Q: How does a nanobody grip a site where aromatic side chains lie beside an acidic loop with exposed backbone? The target is a DUF6795 domain-containing protein from Pirellulaceae.

Target sequence: MSNYARSMTFLWLLVPLSLAFTGCGGNDSGLYQVKGRLTHQGEPIAGMMIFFVPENTGEHPESYATTDDEGHFEMKVVSTPGVAPGKHTVYVQDPAAVQGGKTSTAKSYLAVLKKYGSEKKSTFTITVEEDMPDLELKLD

Starting nanobody: DVQLQASGGGSVQAGGSLRLSCVASQNIFSIALVGWYRQVPGSQRERVALIIGEYIFYAGSVEGRFTISRDNAKNSIYLQMNNLKPEDSAVYYCRADLLGVYWGQGTQVTVSS

Structure prediction before any mutation:
């Protein structure tokens, strides 16, 4: 009688602990975290705006980010971190180049803009089905 | 709940101008990703112009001819369309992205040659 009761209690406690590690894995906003670094041929791309345009754009918001000096980014919908689930087209823009103020002559920067610099030019897609906390976004 | 109401479409001859307006029921345009889209029957909606914070982006086909603007005091965004071409004929929609996606009703623009 006593040995049976001790065994049952021990097993029961282990099961709840496993579920606790997977508890609130979902996000309250319906978005998945997407963080990473933007590169071209291994070189980080700084100061570039990234867009994730959902395939189902009528129902899902677009996400964007701007890369820091080391090429790191975190995608967000306005002020909320995250990306809507599903397939997205990825493209980039130089925010200063649209206004004619910045002149970058870096070959890697220009190559990325030439190939990925609009939604219509870009063929790069990514499917977001879970958090991506360490994405290397390779725009080669 | 946010509602967007677009207006200002109509018929014009090539080379003419139109100004579209979109009014929000709440003061959201200062914090939202906002833009204008257009759709020709049988095609997907195409982004025409976009405001993100202080940055403005245009589709290449309209750059230099179209101007998006925002008046936060009136809860409004506008699309000034100059030097219109027959290929600009479409239903135009305003859109705002917060956590949800909000669309205005379409407004028809027809440009005759």
């Amino acid at each position: 009688m006593s040995n049976y009761a001790r065994s049952m209690t021990f097993l029961w406690l282990l099961v709840p602990l496993s579920l606790a590690f997977t508890g609130c894995g979902g996000n309250d906003s319906g978005l998945y975290q997407v963080k990473g670094r933007l590169t071209h041929q291994g070189e980080p791309i700084a100061g570039m705006m990234i867009f994730f345009v959902p395939e189902n754009t009528g129902e899902h918001p677009e996400s964007y980010a701007t890369t820091d000096d080391e090429g790191h980014f975190e995608m967000k919908v306005v002020s909320t971190p995250g990306v809507a689930p599903g397939k997205h087209t990825v493209y980039v823009q130089d925010p200063a180049a649209v206004q004619g103020g910045k002149t970058s002559t870096a070959k890697s920067y220009l190559a990325v803009l030439k190939k990925y610099g609009s939604e219509k030019k870009s063929t790069f897609t990514i499917t977001v089905e879970e958090d991506m906390p360490d994405l290397e976004l390779k725009l080669d | 709940d946010v509602q967007l109401q677009a207006s200002g479409g109509g018929s014009v001859q090539a080379g003419g101008s139109l100004r579209l307006s979109c009014v929000a029921s709440q003061n959201i345009f200062s914090i939202a990703l906002v833009g204008w889209y257009r759709q020709v029957p049988g095609s997907q909606r195409e982004r025409v112009a976009l405001i993100i914070g202080e940055y403005i982006f245009y589709a290449g086909s309209v750059e230099g001819r179209f101007t998006i603007s925002r008046d936060n005091a009136k809860n409004s965004i506008y699309l000034q369309m100059n030097n219109l071409k027959p290929e600009d004929s479409a239903v135009y929609y305003c859109r705002a992205d917060l956590l949800g996606v909000y669309w205005g009703q379409g407004t028809q623009v027809t440009v005759s040659s």

A: It has to cover nonpolar surfaces while giving buried polar groups a partner. The structures here are predicted, and each verdict on binding is computed from their interfaces rather than measured. Numbering is sequential along each chain, not by an antibody scheme.

Q: Each variant builds on the parent, the best design so far. In the binder's CDR3, D97 rests against target P61 and hydrogen-bonds to the E62 backbone. What does D97→L do?

A: It is predicted to diminish binding sharply, and no reliable binding mode emerges. Leucine's side chain cannot hydrogen-bond, which probably leaves that backbone unpartnered.

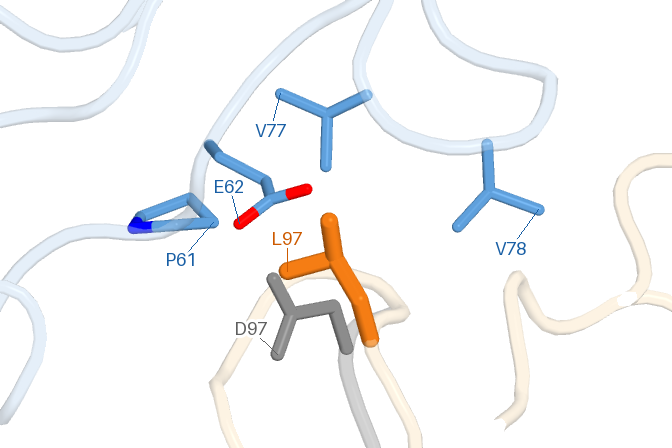
D97→L, with the old side chain gray, the new one orange, and target P61, E62, V77 and V78 blue. These views use one predicted model apiece and draw its polar contacts as dashes; the text follows the consensus of the predictions, so the two can differ.

Q: A32 in CDR1 has no consistent target contact. What about A32→V?

A: Valine is expected to reduce affinity. The nanobody's placement becomes uncertain, and the contacts do not explain why.

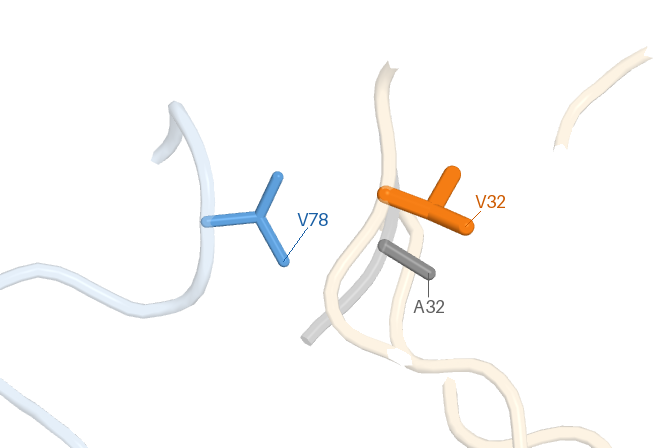
A32→V, shown with target V78.

Q: F57 in CDR2 lies against target M49, F51, Q93, P95 and V98. How does F57→W fare?

A: This substitution is predicted to diminish binding. No dependable arrangement is found; perhaps the larger ring fits this patch poorly.

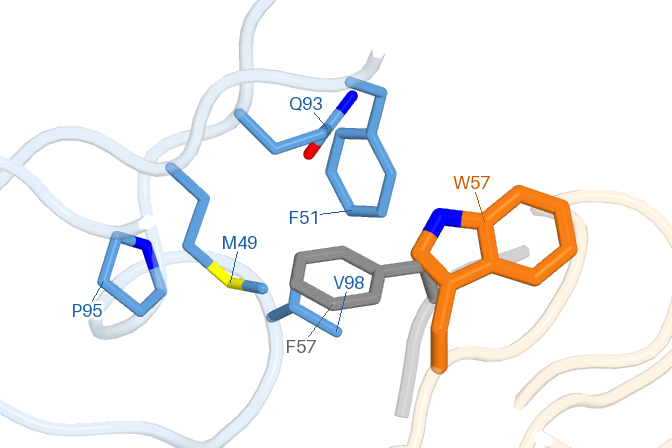
F57→W among target M49, F51, Q93, P95 and V98.

Q: And F57→N, at the same patch?

A: That too is expected to reduce affinity, leaving the docking unresolved. Asparagine may give up the ring's packing without supplying anything in return.

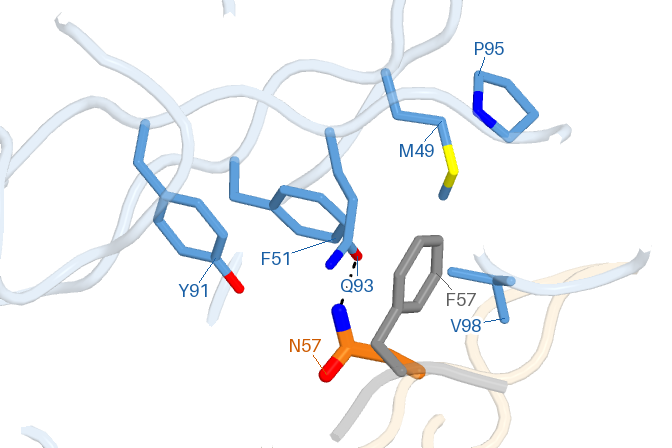
F57→N with target M49, F51, Y91, Q93, P95 and V98.

Q: R95 in CDR3 hydrogen-bonds to target T57 and to the backbone of both T57 and H60. What follows from R95→T?

A: Binding is predicted to diminish greatly. The complex has no trustworthy geometry, plausibly because threonine is too short to reach that loop.

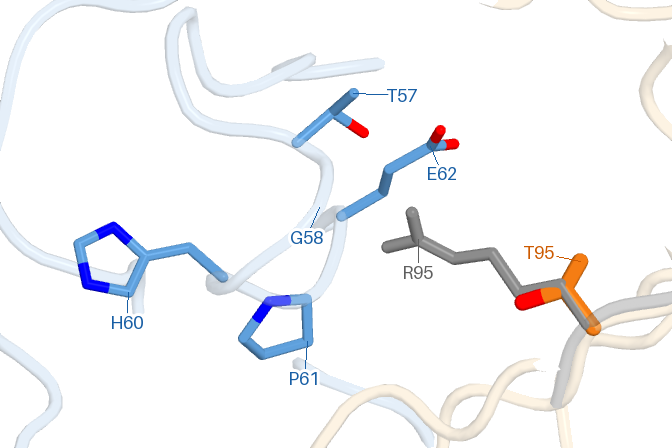
R95→T laid onto the parent's pose, with target T57, G58, H60, P61 and E62.

Q: L33 in CDR1 touches target Y64. What happens with L33→M?

A: It is predicted to boost binding, and this variant becomes the parent. M33 keeps the Y64 contact and also meets target E62. Its longer, flexible chain probably helps it span strand and loop.

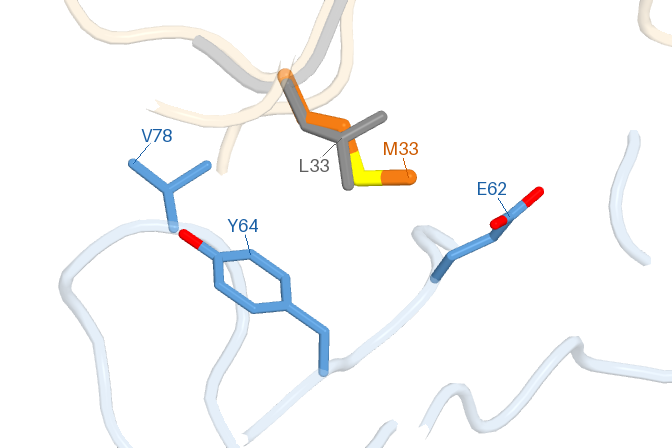
L33→M beside target E62, Y64 and V78.

Q: In this parent, V101 of CDR3 sits against target E59, H60 and P61. What about V101→R?

A: Arginine is expected to reduce affinity substantially. No clear pose remains. Despite the nearby glutamate, this spot may have room only for a compact side chain.

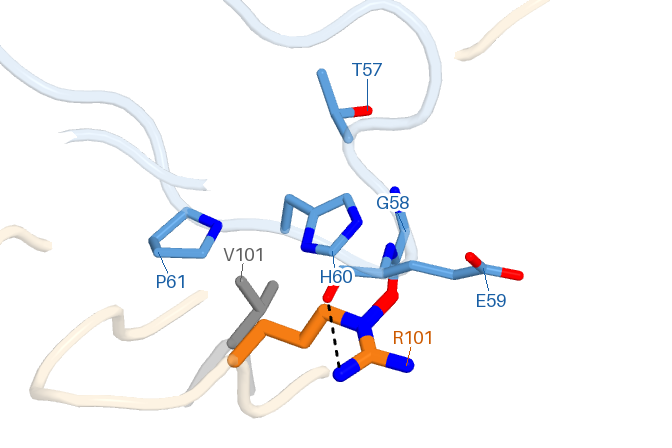
V101→R along target T57 through P61.

Q: I52 in CDR2 leans on target F51 and Y64. How does I52→G compare?

A: It is predicted to diminish binding severely, with no convincing fit. Glycine likely leaves a gap where isoleucine covers the aromatic rings.

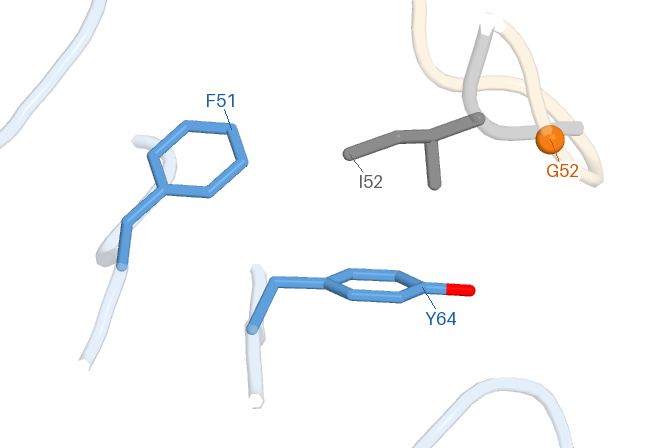
I52→G with target F51 and Y64.

Q: Binder F57 now contacts target M49, F51, Q93 and V98. What does F57→L do?

A: The swap is expected to reduce affinity. Leucine retains target F51, Q93 and V98 but loses M49, apparently shedding contact without compensation.

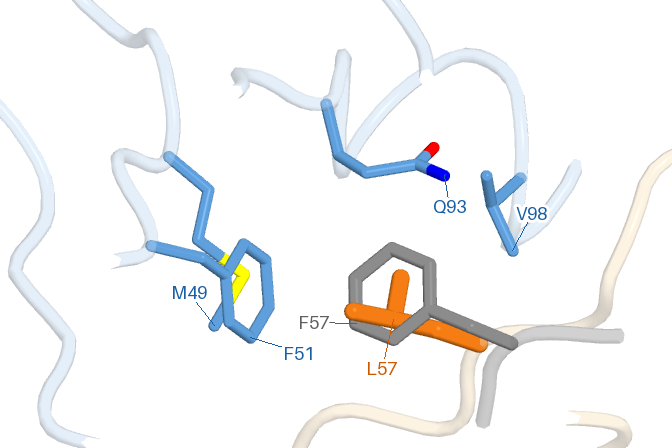
F57→L among target M49, F51, Q93 and V98.

Q: Binder D97 still touches target P61 and bonds to the E62 backbone. What about D97→Q?

A: Glutamine is expected to enhance affinity, and it joins M33 in the parent. It keeps both interactions and adds packing against target E62. Elsewhere, binder R95 gains a salt bridge to E62, and binder L99 reaches target V77. Removing a negative charge beside a glutamate while preserving the hydrogen bond may explain this.

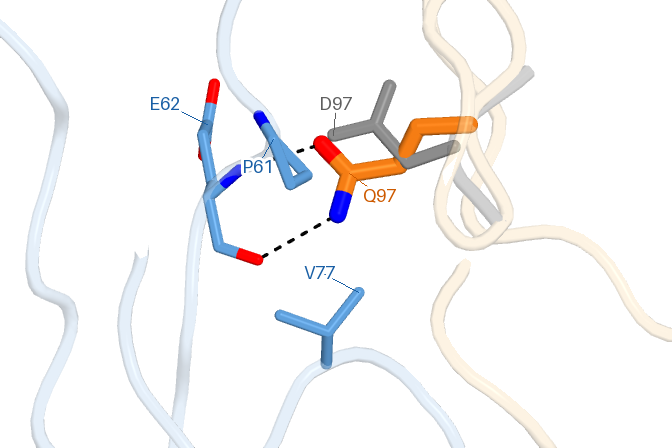
D97→Q beside target P61, E62 and V77.

Q: With binder Q97 against target P61 and E62 and bonded to that backbone, what does Q97→V change?

A: It is predicted to diminish binding. Valine contacts only target P61, and binder L99 loses target V77 and T80. As with leucine here, the missing hydrogen bond is a likely cause. A new salt bridge from binder R47 to target E119 seems not to compensate.

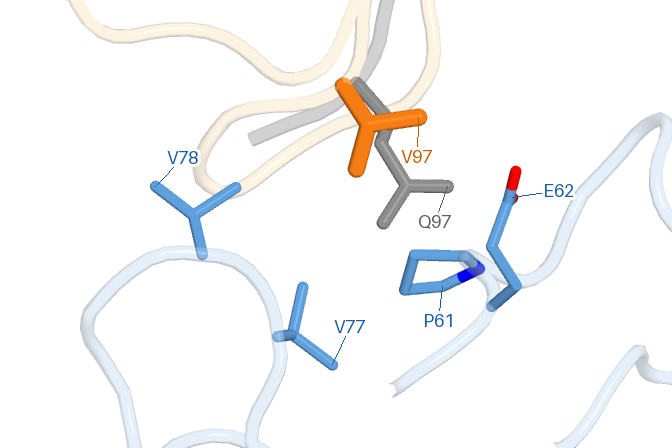
Q97→V with target P61, E62, V77 and V78.

Q: L99 in CDR3 nestles against target S29, V77 and T80. How does L99→R fare?

A: This variant is expected to reduce affinity. Arginine merely grazes target P61 and V77, suggesting that a long, charged chain cannot reproduce leucine's fit.

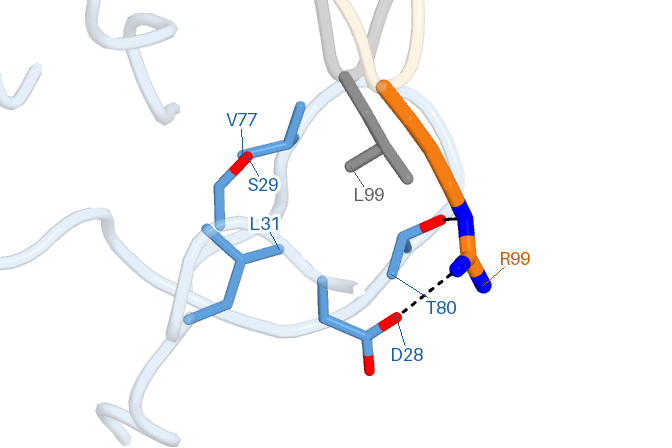
L99→R with target D28, S29, L31, V77 and T80.

Q: Binder F57 still covers target M49, F51, Q93 and V98. What comes of F57→E?

A: Glutamate is predicted to boost binding and is carried into the parent. It trades those contacts for packing and a hydrogen bond with target Y91, while binder Y55 gains target F51 and loses Q99. The ring therefore seems dispensable when its replacement finds another partner, which the shorter asparagine may struggle to reach.

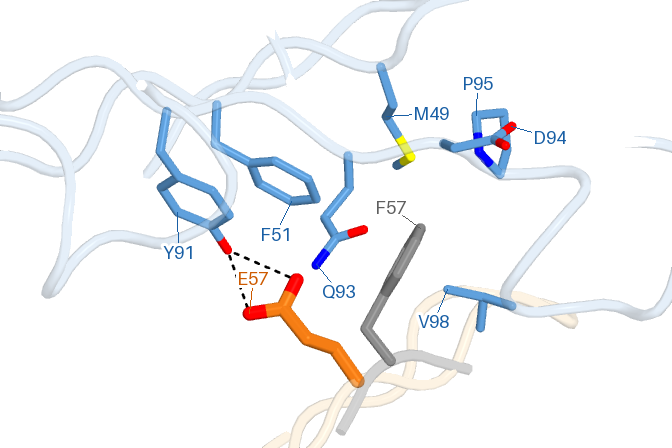
F57→E with target M49, F51, Y91, Q93, D94, P95 and V98.

Q: L98 in CDR3 only brushes target P61, V77 and V78. What about L98→S?

A: Predicted binding is essentially unchanged, so the parent keeps leucine. Serine skims the same residues, suggesting that this side chain contributes little.

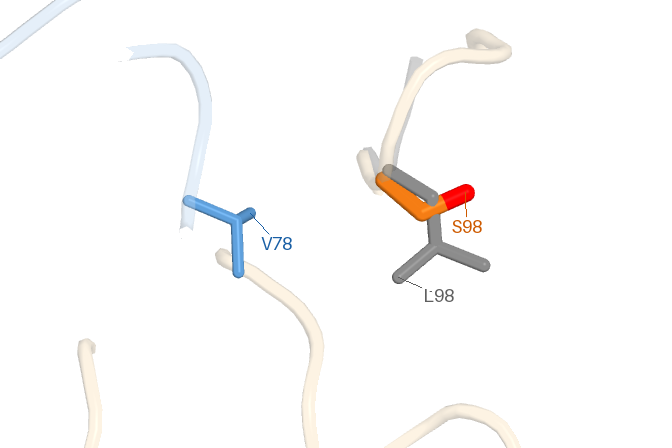
L98→S, shown with target V78.

Q: E54 in CDR2 makes glancing contact with target Q99. And E54→D?

A: Expected affinity stays about level, and the parent stands. Binder D54 forms a backbone hydrogen bond with target Q99, perhaps too peripheral to matter.

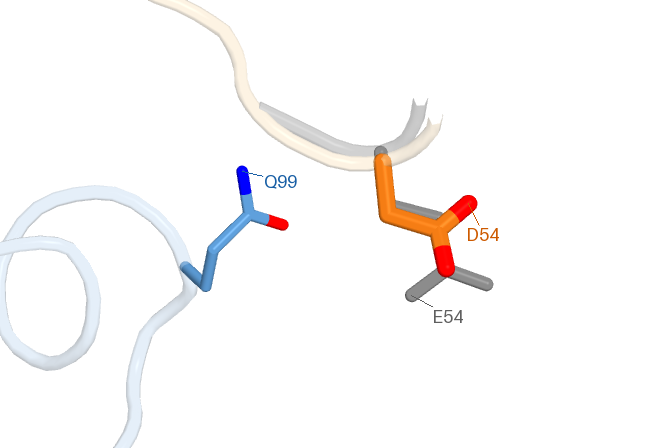
E54→D, shown with target Q99.

Q: Which design is best overall?

A: The one carrying L33→M, D97→Q and F57→E, which together are expected to enhance affinity greatly over the start, with a confidently modelled interface.

Its sequence: DVQLQASGGGSVQAGGSLRLSCVASQNIFSIAMVGWYRQVPGSQRERVALIIGEYIEYAGSVEGRFTISRDNAKNSIYLQMNNLKPEDSAVYYCRAQLLGVYWGQGTQVTVSS

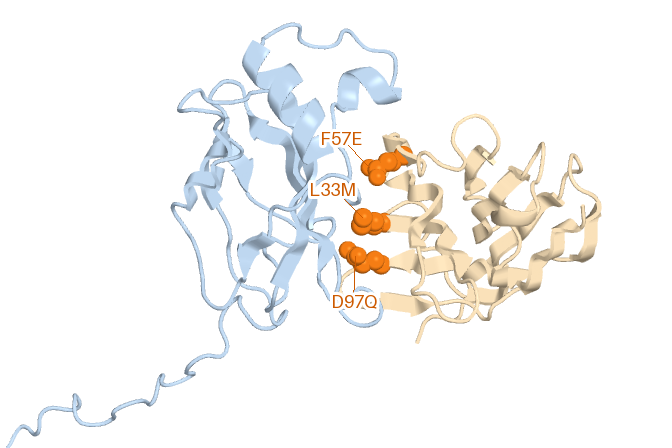
The final complex, with the target pale blue, the binder pale orange, and side chains that differ from the start as orange spheres.

Q: What does this target want from a binder?

A: Along the target's T57–E62 loop, the predictions favor long side chains that hydrogen-bond to backbone, namely binder R95 and Q97, with compact V101 alongside. Over target F51 and Y64 they favor nonpolar cover from binder M33 and I52. Binder E57 partners target Y91, and binder L99 fits against target S29, V77 and T80. Binder R47, L50, Y55 and W103 also make contacts, though no variant tests them.

On the binder, the predictions argue against shortening R95 or I52, placing leucine or valine at 97, putting arginine at 99 or 101, enlarging A32 to valine, or replacing F57 without gaining a new interaction.